How does an antibody grip a surface where charged side chains, greasy patches and exposed backbone lie side by side? That is the problem posed by this site on a STAS/SEC14 domain-containing protein from Myxococcota. Every structure here is computed, and every effect is a prediction rather than a measurement.

The target sequence: MFRGVSNSELGLAVGVFSGDSNTDADYARYVEWLSDLLARHRHLARPVLVQIVERGNPVPNARWRIRIAEAARAVPSDALFVLVSDSALVRGTARAIGWLAPRAYEMRVCADIEEGLSVVEAWRGVALPELRELHDRACGRVGQAL

The starting antibody Fv: VH: DVQLQESGPSLVKPSQTLSLTCSVTGDSITRQYWSWIRKFPGNRLEYMGYVSSKGITKYNPSLKSRISITRDTSKNQYYLDLNSVTTEDTATYYCANDAGYYWGQGTLVTVSA VL: DIVLTQSPATLSVTPGNSVSLSCRASQSVSKALHWYQQKSHESPRLLIKYASRRESGIPSRFRGRGRGTRFRLSINSVETEDFGMYFCQQSFTRPLTFGGGTKLEIK

Predicted starting complex, target first:
């Protein structure tokens, strides 16, 4: 299952893949959300995207990895992309997601959410409690997630 | 501690290329984004551009194709080249990390005949 | 490009008094507005990020507020070390731009 949320005031976005499997509809929703996010944030300086793959959620198959990489071509050169997963397989595959021509944006791969949040705060140079709020929303803990 | 130091000529003739070096100590230039900013007479600041941790650059459109930022990771230095300068390029030039925490001392470059 | 207009251009103050510096953006920058101090013959020093978040080591007499197009930097009980230039900078929209500055000087 996929849920994504954003905070356009701070140029932050959090996406979460959860559960033991994803349908084609889940991946289509992710690609659509990502494409819409990048269009809405195209003027923003230094945007941040945190992508979380929760325990047990699988690596996307090759077809969906290609479509995700196609959408990611719109990620601007001053962006930060952080992938969070406790799975070495997911982290290794995420490093390989750069198999398309290199993009200028900064990519970080983290083993847990606290590390991921710390990376963003260090990159922005400021405490960002809004990141934890977005994470909670994406997980459905504090209201509706989209 | 991270320290930055600008170096280069203080006088450049019109139509020439202004070339500056930023020497970084206390961290690898491959770990951060690094930028150039200039301050004109009259205290106006202009963000010129950056080089990323991966060596990718982005420039302020106001400088168009006149600007180039490059780096040498073996020397832990990054560089500014500004082509076809005029007297309007007279300014104090600063290197900085892009987050704005570390700044060089600044170097005044005068463009005159 | 987003134009940041700072006012006043110059502010004369006796140490111990409080002041407020304005920064106005030509369009919304949300909370992505930052304040720098630059003393004579020194490099810029980051004071406040995202309108109100003081950097480590910055005295509590510096306070920022604002959102959208209107921002203020307040300095309570100005000290002699506070004199110099103050710049706002936005990081909401490319390219990054600075305000014209406010000179804080001794009366």
């Amino acid at each position: 299952m996929f849920r994504g949320v954003s905070n356009s005031e701070l140029g932050l976005a959090v996406g979460v893949f959860s559960g033991d499997s994803n349908t084609d509809a889940d991946y289509a929703r992710y690609v659509e959300w990502l494409s819409d996010l990048l269009a809405r944030h195209r003027h923003l300086a230094r945007p941040v995207l945190v992508q979380i793959v929760e325990r047990g959620n699988p690596v996307p198959n090759a077809r969906w990895r290609i479509r995700i990489a196609e959408a990611a071509r719109a990620v601007p050169s001053d962006a930060l992309f952080v992938l969070v997963s406790d799975s070495a397989l997911v982290r290794g595959t995420a490093r390989a997601i750069g198999w398309l021509a290199p993009r200028a944006y900064e990519m970080r791969v983290c083993a847990d959410i606290e590390e991921g949040l710390s990376v963003v705060e260090a990159w922005r140079g400021v405490a960002l409690p809004e990141l934890r709020e977005l994470h909670d929303r994406a997980c459905g803990r504090v209201g509706q997630a989209l | 501690d991270v320290q930055l130091q600008e170096s280069g000529p203080s006088l450049v003739k019109p139509s020439q290329t202004l070339s500056l070096t930023c020497s970084v100590t206390g961290d690898s230039i491959t770990r951060q984004y690094w930028s150039w900013i200039r301050k004109f007479p009259g205290n106006r600041l202009e963000y010129m551009g950056y080089v990323s941790s991966k060596g990718i650059t982005k420039y302020n459109p106001s400088l168009k194709s006149r600007i180039s930022i490059t780096r040498d990771t073996s020397k832990n230095q990054y560089y500014l080249d500004l082509n076809s300068v005029t007297t309007e390029d007279t300014a104090t030039y600063y290197c900085a990390n892009d987050a704005g925490y570390y700044w060089g001392q600044g170097t005044l470059v005068t463009v005159s005949a | 490009d987003i134009v940041l207009t700072q006012s006043p251009a110059t502010l004369s103050v006796t140490p111990g008094n409080s002041v407020s510096l304005s920064c106005r953006a030509s369009q919304s920058v949300s909370k992505a507005l930052h304040w720098y101090q630059q003393k004579s013959h020194e490099s810029p020093r980051l004071l406040i990020k995202y309108a109100s978040r003081r950097e480590s080591g910055i005295p509590s007499r510096f306070r920022g507020r604002g959102r959208g197009t209107r921002f203020r930097l307040s300095i309570n009980s100005v000290e002699t070390e506070d004199f110099g230039m103050y710049f706002c900078q936005q990081s909401f929209t490319r390219p990054l731009t600075f305000g014209g500055g406010t000179k804080l000087e001794i009366k």

Binder residues carry HC (heavy chain) or LC (light chain), and unlabelled residues are the target's. Numbering is sequential along each chain.

## LC R53E/L96W

Does LC R53E/L96W bind better or worse than the running best, for now the starting design? Predicted binding drops sharply. LC R53 in CDR-L2 forms a salt bridge with E130, which glutamate might repel, while tryptophan adds bulk near A45. The variant cannot be placed reliably, so both explanations are guesses.

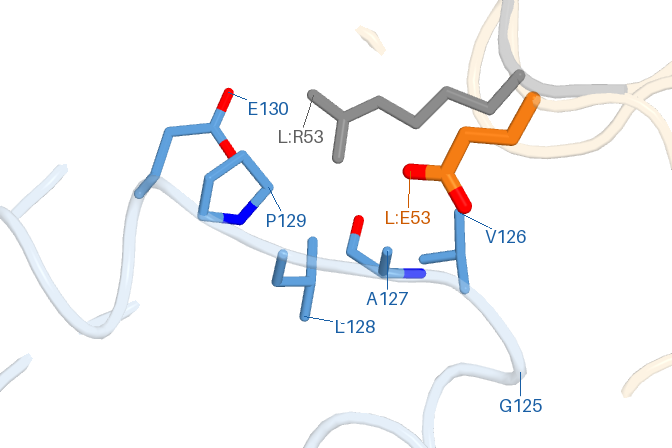
LC R53E, laid onto the earlier pose near V126, A127 and E130, with the old side chain gray, the new orange and the target blue. Dashes in these pictures mark polar contacts in a single prediction; only those that persist from model to model count as bonds in the text.

## LC T93Y

Is LC T93Y a better binder? The two are predicted to be on par. In CDR-L3, threonine only grazes H43 and A45. Tyrosine rests against H43, but the added contact brings no clear gain, and the starting design stays.

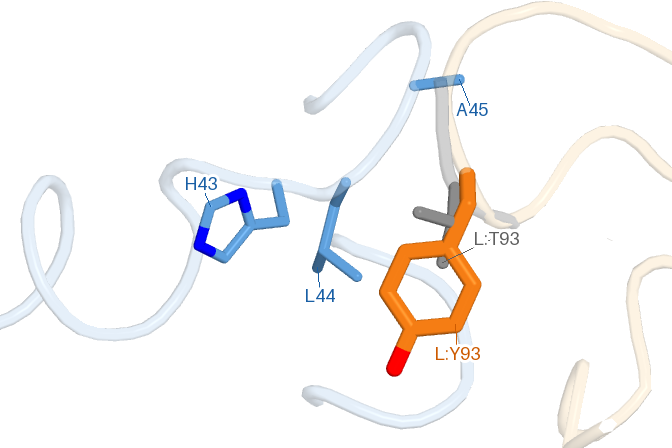
LC T93Y beside H43, L44 and A45.

## LC E55M/F92I

Which binds more strongly, LC E55M/F92I or the running best? The variant is predicted to be far stronger and takes over. LC M55 in CDR-L2 skims G125, as glutamate did. LC I92 keeps phenylalanine's contact with L44 and backbone hydrogen bond to A45. Removing a charge may help, but the contacts don't explain the gain.

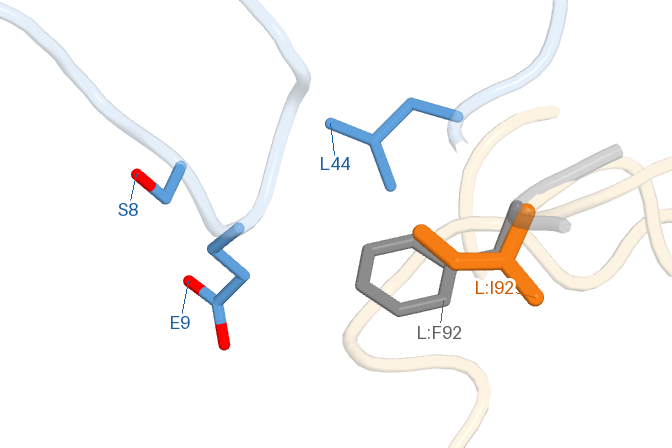
LC F92I near S8, E9 and L44.

## HC S53A/D98G

Does HC S53A/D98G give the target a stronger partner? No, a much weaker one is predicted. Alanine in CDR-H2 loses serine's hydrogen bond to E106. Glycine in CDR-H3 trades a salt bridge with R46 for a backbone hydrogen bond, probably a poor exchange, though either replacement could be responsible.

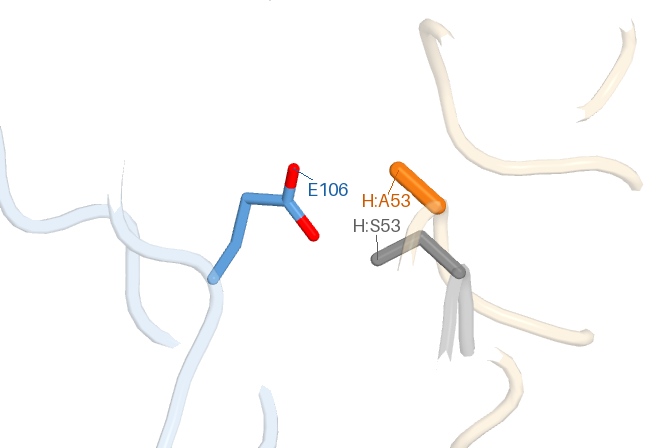
HC S53A beside E106.

## HC K58V

Does HC K58V bind better or worse? Predicted binding improves, making this the running best. The CDR-H2 lysine has no lasting contact, whereas compact valine settles against S77 and D78. Neighbours shift too: HC Y47 and HC S52 gain hydrogen bonds to R46 and E106, while those to S77 disappear. A closer fit plausibly explains the gain.

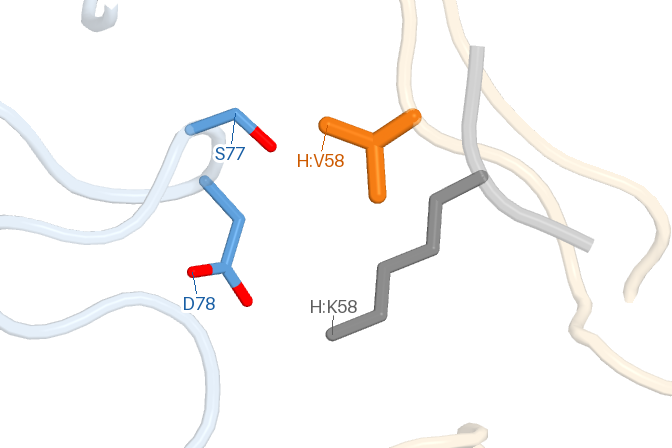
HC K58V beside S77 and D78.

## HC V58T/Y101F

Is HC V58T/Y101F the better binder? No, it is predicted to be far poorer. Threonine, valine's size but more polar, hardly reaches S77 and D78. Phenylalanine in CDR-H3 still lies against G125 but lacks the hydroxyl that bonded to its backbone. Either loss could matter.

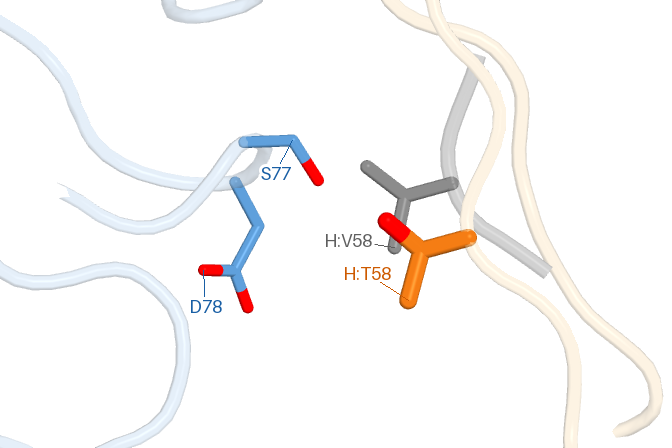
HC V58T near S77 and D78.

## HC S52H

How does HC S52H rank? The running best is predicted to bind more strongly. Histidine keeps serine's hydrogen bond to E106 and leans on Y105 and E106, but HC K54 and HC I56 lose contacts with that same pair. The ring seems to crowd its CDR-H2 neighbours.

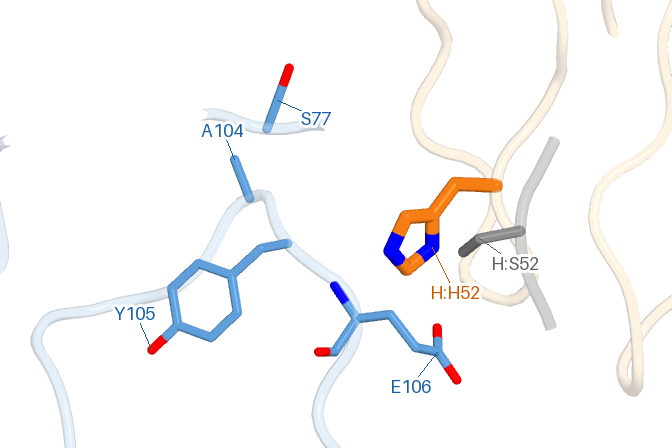
HC S52H near Y105 and E106.

## HC Y101H with LC T93V

Does HC Y101H with LC T93V make a stronger partner? No, an equivalent one is predicted, and neither replacement is kept. Histidine preserves tyrosine's contact and backbone hydrogen bond at G125, suggesting that another polar ring can serve. Valine sits closer against H43 than threonine does.

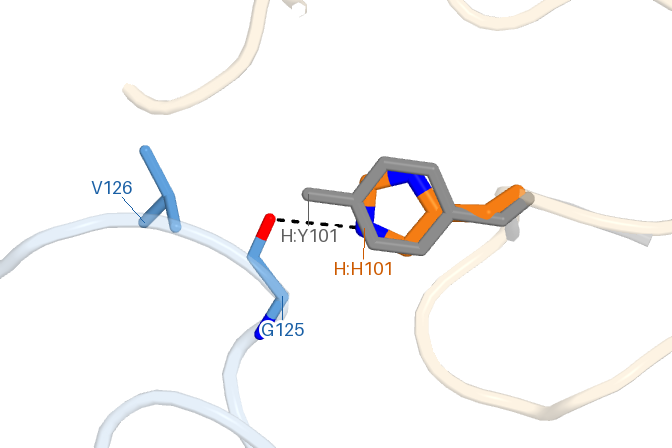
HC Y101H beside G125 and V126.

## LC I92F/T93Y

Does LC I92F/T93Y bind better or worse? Predicted binding improves, and this becomes the running best. The restored phenylalanine reaches E9 as well as L44, while tyrosine lies against H43. LC T93Y alone was neutral in the starting design, so the gain may come from phenylalanine or from the pairing.

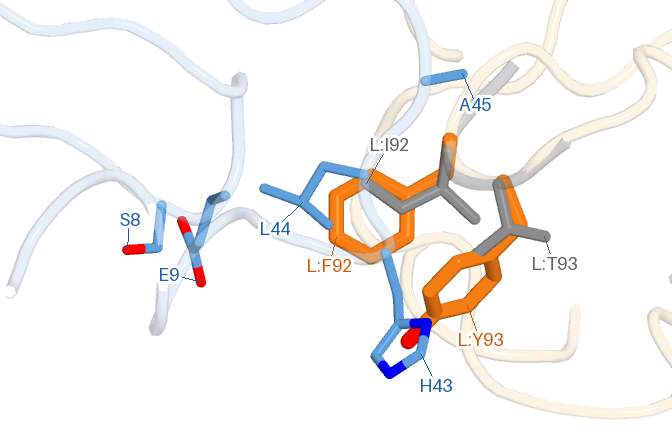
LC I92F/T93Y near E9, H43 and L44.

## HC S52E with LC K49M

Is HC S52E with LC K49M a better binder? No, a much poorer one is predicted. Glutamate replaces a hydrogen bond to E106 with a nearby like charge. In the framework, methionine touches V126 but loses lysine's hydrogen bond to the R124 backbone. Both changes look costly.

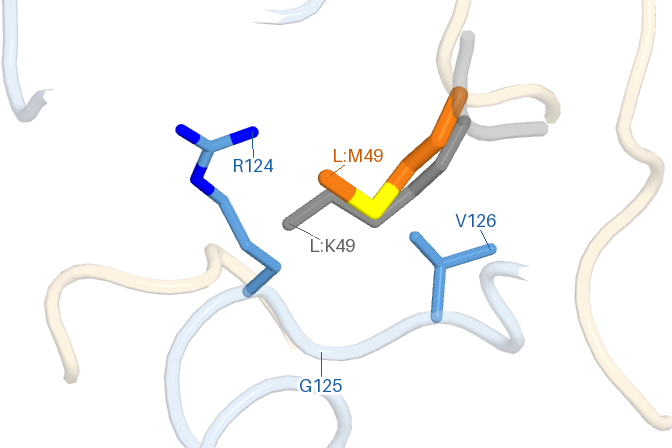
LC K49M beside R124, G125 and V126.

## LC Y50K/R94D

Which is stronger, LC Y50K/R94D or the running best? The running best, by a wide predicted margin. LC Y50 in CDR-L2 covers L10, R124 and V126. LC R94 in CDR-L3 bonds to the R42 and L44 backbones and pairs with D78. No dependable structure emerges, but lysine near R124 and aspartate near D78 could each be repelled.

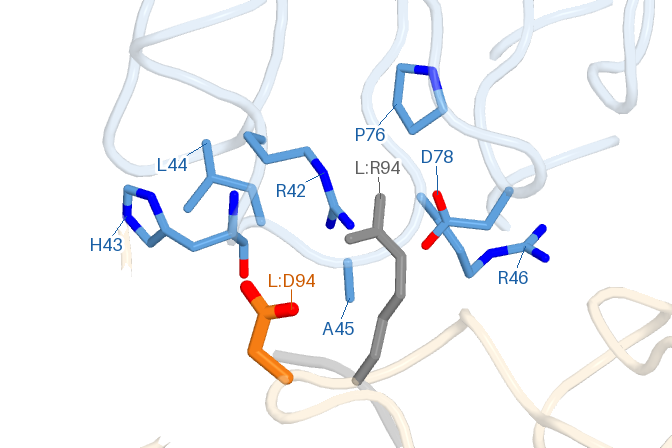
LC R94D near R42, L44 and D78.

## HC Y33F with LC Y50W

Does HC Y33F with LC Y50W offer a stronger partner? No, a far weaker one is predicted. Phenylalanine in CDR-H1 still meets E106 and W123. Tryptophan still covers L10, R124 and V126 but loses tyrosine's hydrogen bond to R124. Ring contact alone may not suffice, though the two effects cannot be separated.

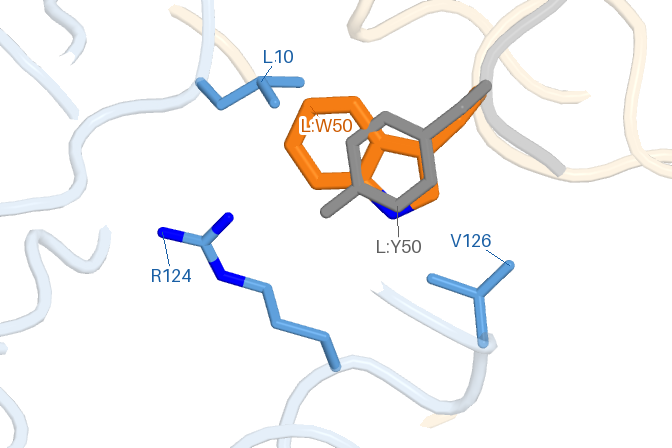
LC Y50W beside L10, R124 and V126.

## HC S53R

Does HC S53R bind better or worse? Neither: predicted binding is about the same, so serine stays. It now only brushes E106 and R108. Arginine lies against R108 despite their like charges, while HC K54 gives up a similar contact, so the changes may cancel.

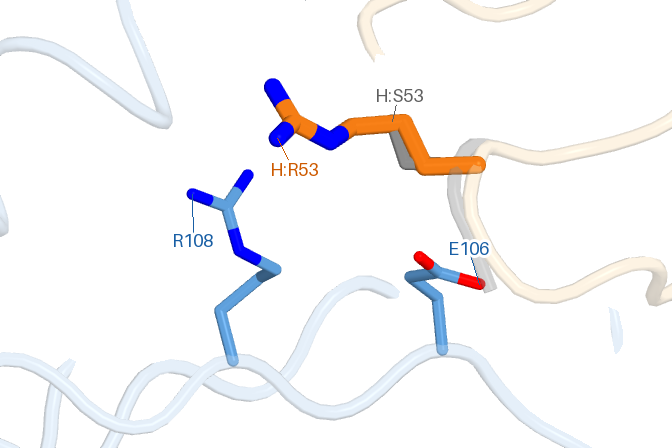
HC S53R near E106 and R108.

## LC F92Y

Is LC F92Y the better binder? No, they are on par in the prediction, and phenylalanine stays. Tyrosine keeps the contacts with E9, L44 and A45 and adds a hydrogen bond to the S8 backbone. That bond may merely replace one to water.

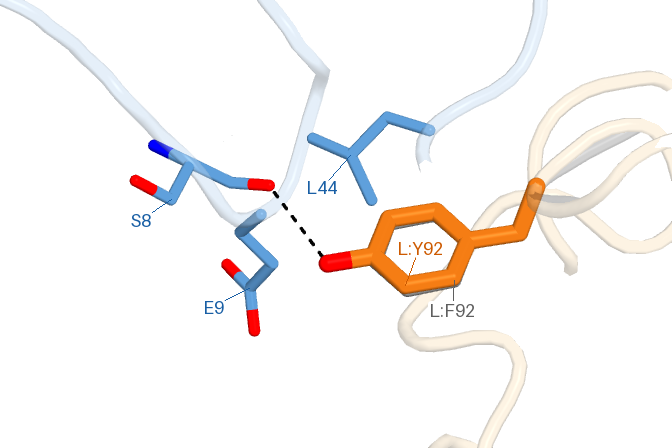
LC F92Y beside S8, E9 and L44.

## LC S30Y/K49E

How does LC S30Y/K49E rank? The running best is predicted to be much stronger. LC S30 in CDR-L1 bonds to the E9 backbone, where tyrosine may be too large. Glutamate cannot donate the hydrogen bond that LC K49 gives the R124 backbone. With no trustworthy pose, both explanations stay tentative.

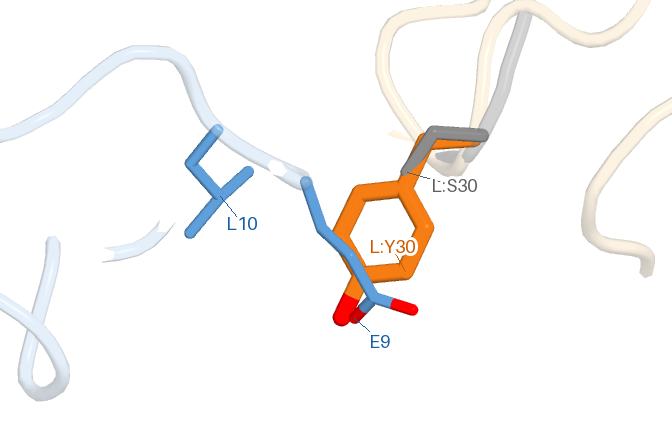
LC S30Y, laid onto the earlier pose beside E9 and L10.

## HC Y101F with LC Y50N

Does HC Y101F with LC Y50N make a stronger partner? No, a much weaker one is expected. Phenylalanine loosens the contact with G125. Asparagine gives up tyrosine's hold on L10 and R124 and only grazes V126, probably leaving that patch underfilled, though both replacements may contribute.

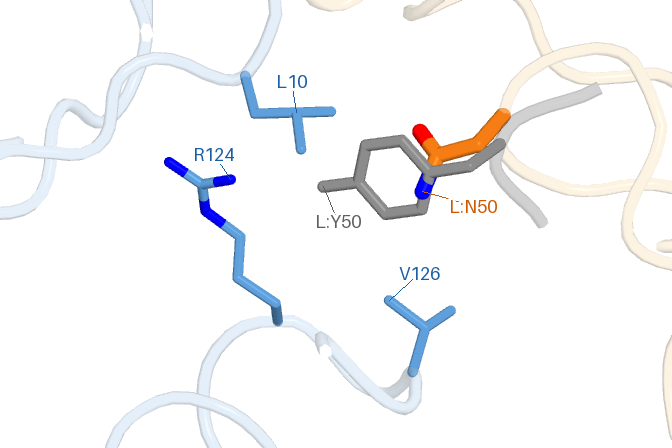
LC Y50N near L10, R124 and V126.

## HC D98S with LC Y50T

Does HC D98S with LC Y50T bind better or worse? Predicted binding falls steeply. Serine loses aspartate's salt bridge with R46 and hydrogen bond to W123. Threonine, shorter than tyrosine, scarcely reaches V126. New contacts with S77, D78 and G125 elsewhere apparently cannot compensate.

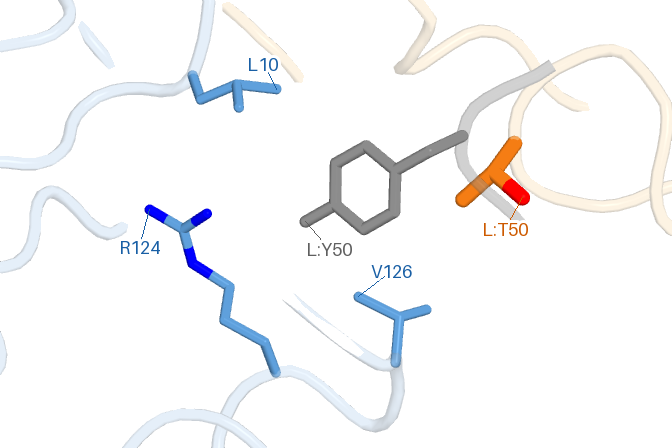
LC Y50T near L10, R124 and V126.

## What this target wants

The best design overall carries HC K58V and LC E55M/T93Y, with LC F92 restored. Its modelled interface is confident, and its predicted binding is far better than the start's.

Its sequences: VH: DVQLQESGPSLVKPSQTLSLTCSVTGDSITRQYWSWIRKFPGNRLEYMGYVSSKGITVYNPSLKSRISITRDTSKNQYYLDLNSVTTEDTATYYCANDAGYYWGQGTLVTVSA VL: DIVLTQSPATLSVTPGNSVSLSCRASQSVSKALHWYQQKSHESPRLLIKYASRRMSGIPSRFRGRGRGTRFRLSINSVETEDFGMYFCQQSFYRPLTFGGGTKLEIK

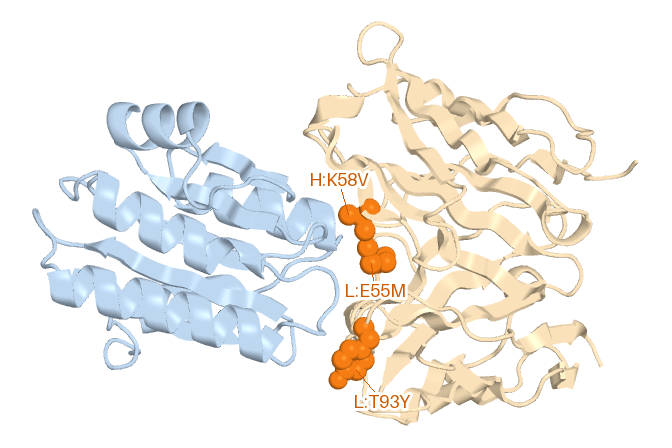
The final complex, with the target pale blue, the binder pale orange and side chains that differ from the start as orange spheres.

The predictions favor complementary charges: HC D98 against R46, LC R94 against D78 and LC R53 against E130. They also favor tyrosine at LC 50 over L10, R124 and V126, and lysine at LC 49 for the R124 backbone. These positions were only changed in pairs, so their individual importance is inferred.

Single replacements support a compact nonpolar side chain at HC 58 and a small hydrogen bond donor at HC 52. Phenylalanine or tyrosine suits LC 92, and HC 101 appears to suit a polar ring. Methionine at LC 55 accompanies the largest gain, for unclear reasons, while HC 53 and LC 93 tolerate some variety.

The predictions argue against placing acids beside D78, E106 or E130, crowding HC 52, or trading away LC Y50. Extra contacts alone do not reliably improve predicted binding.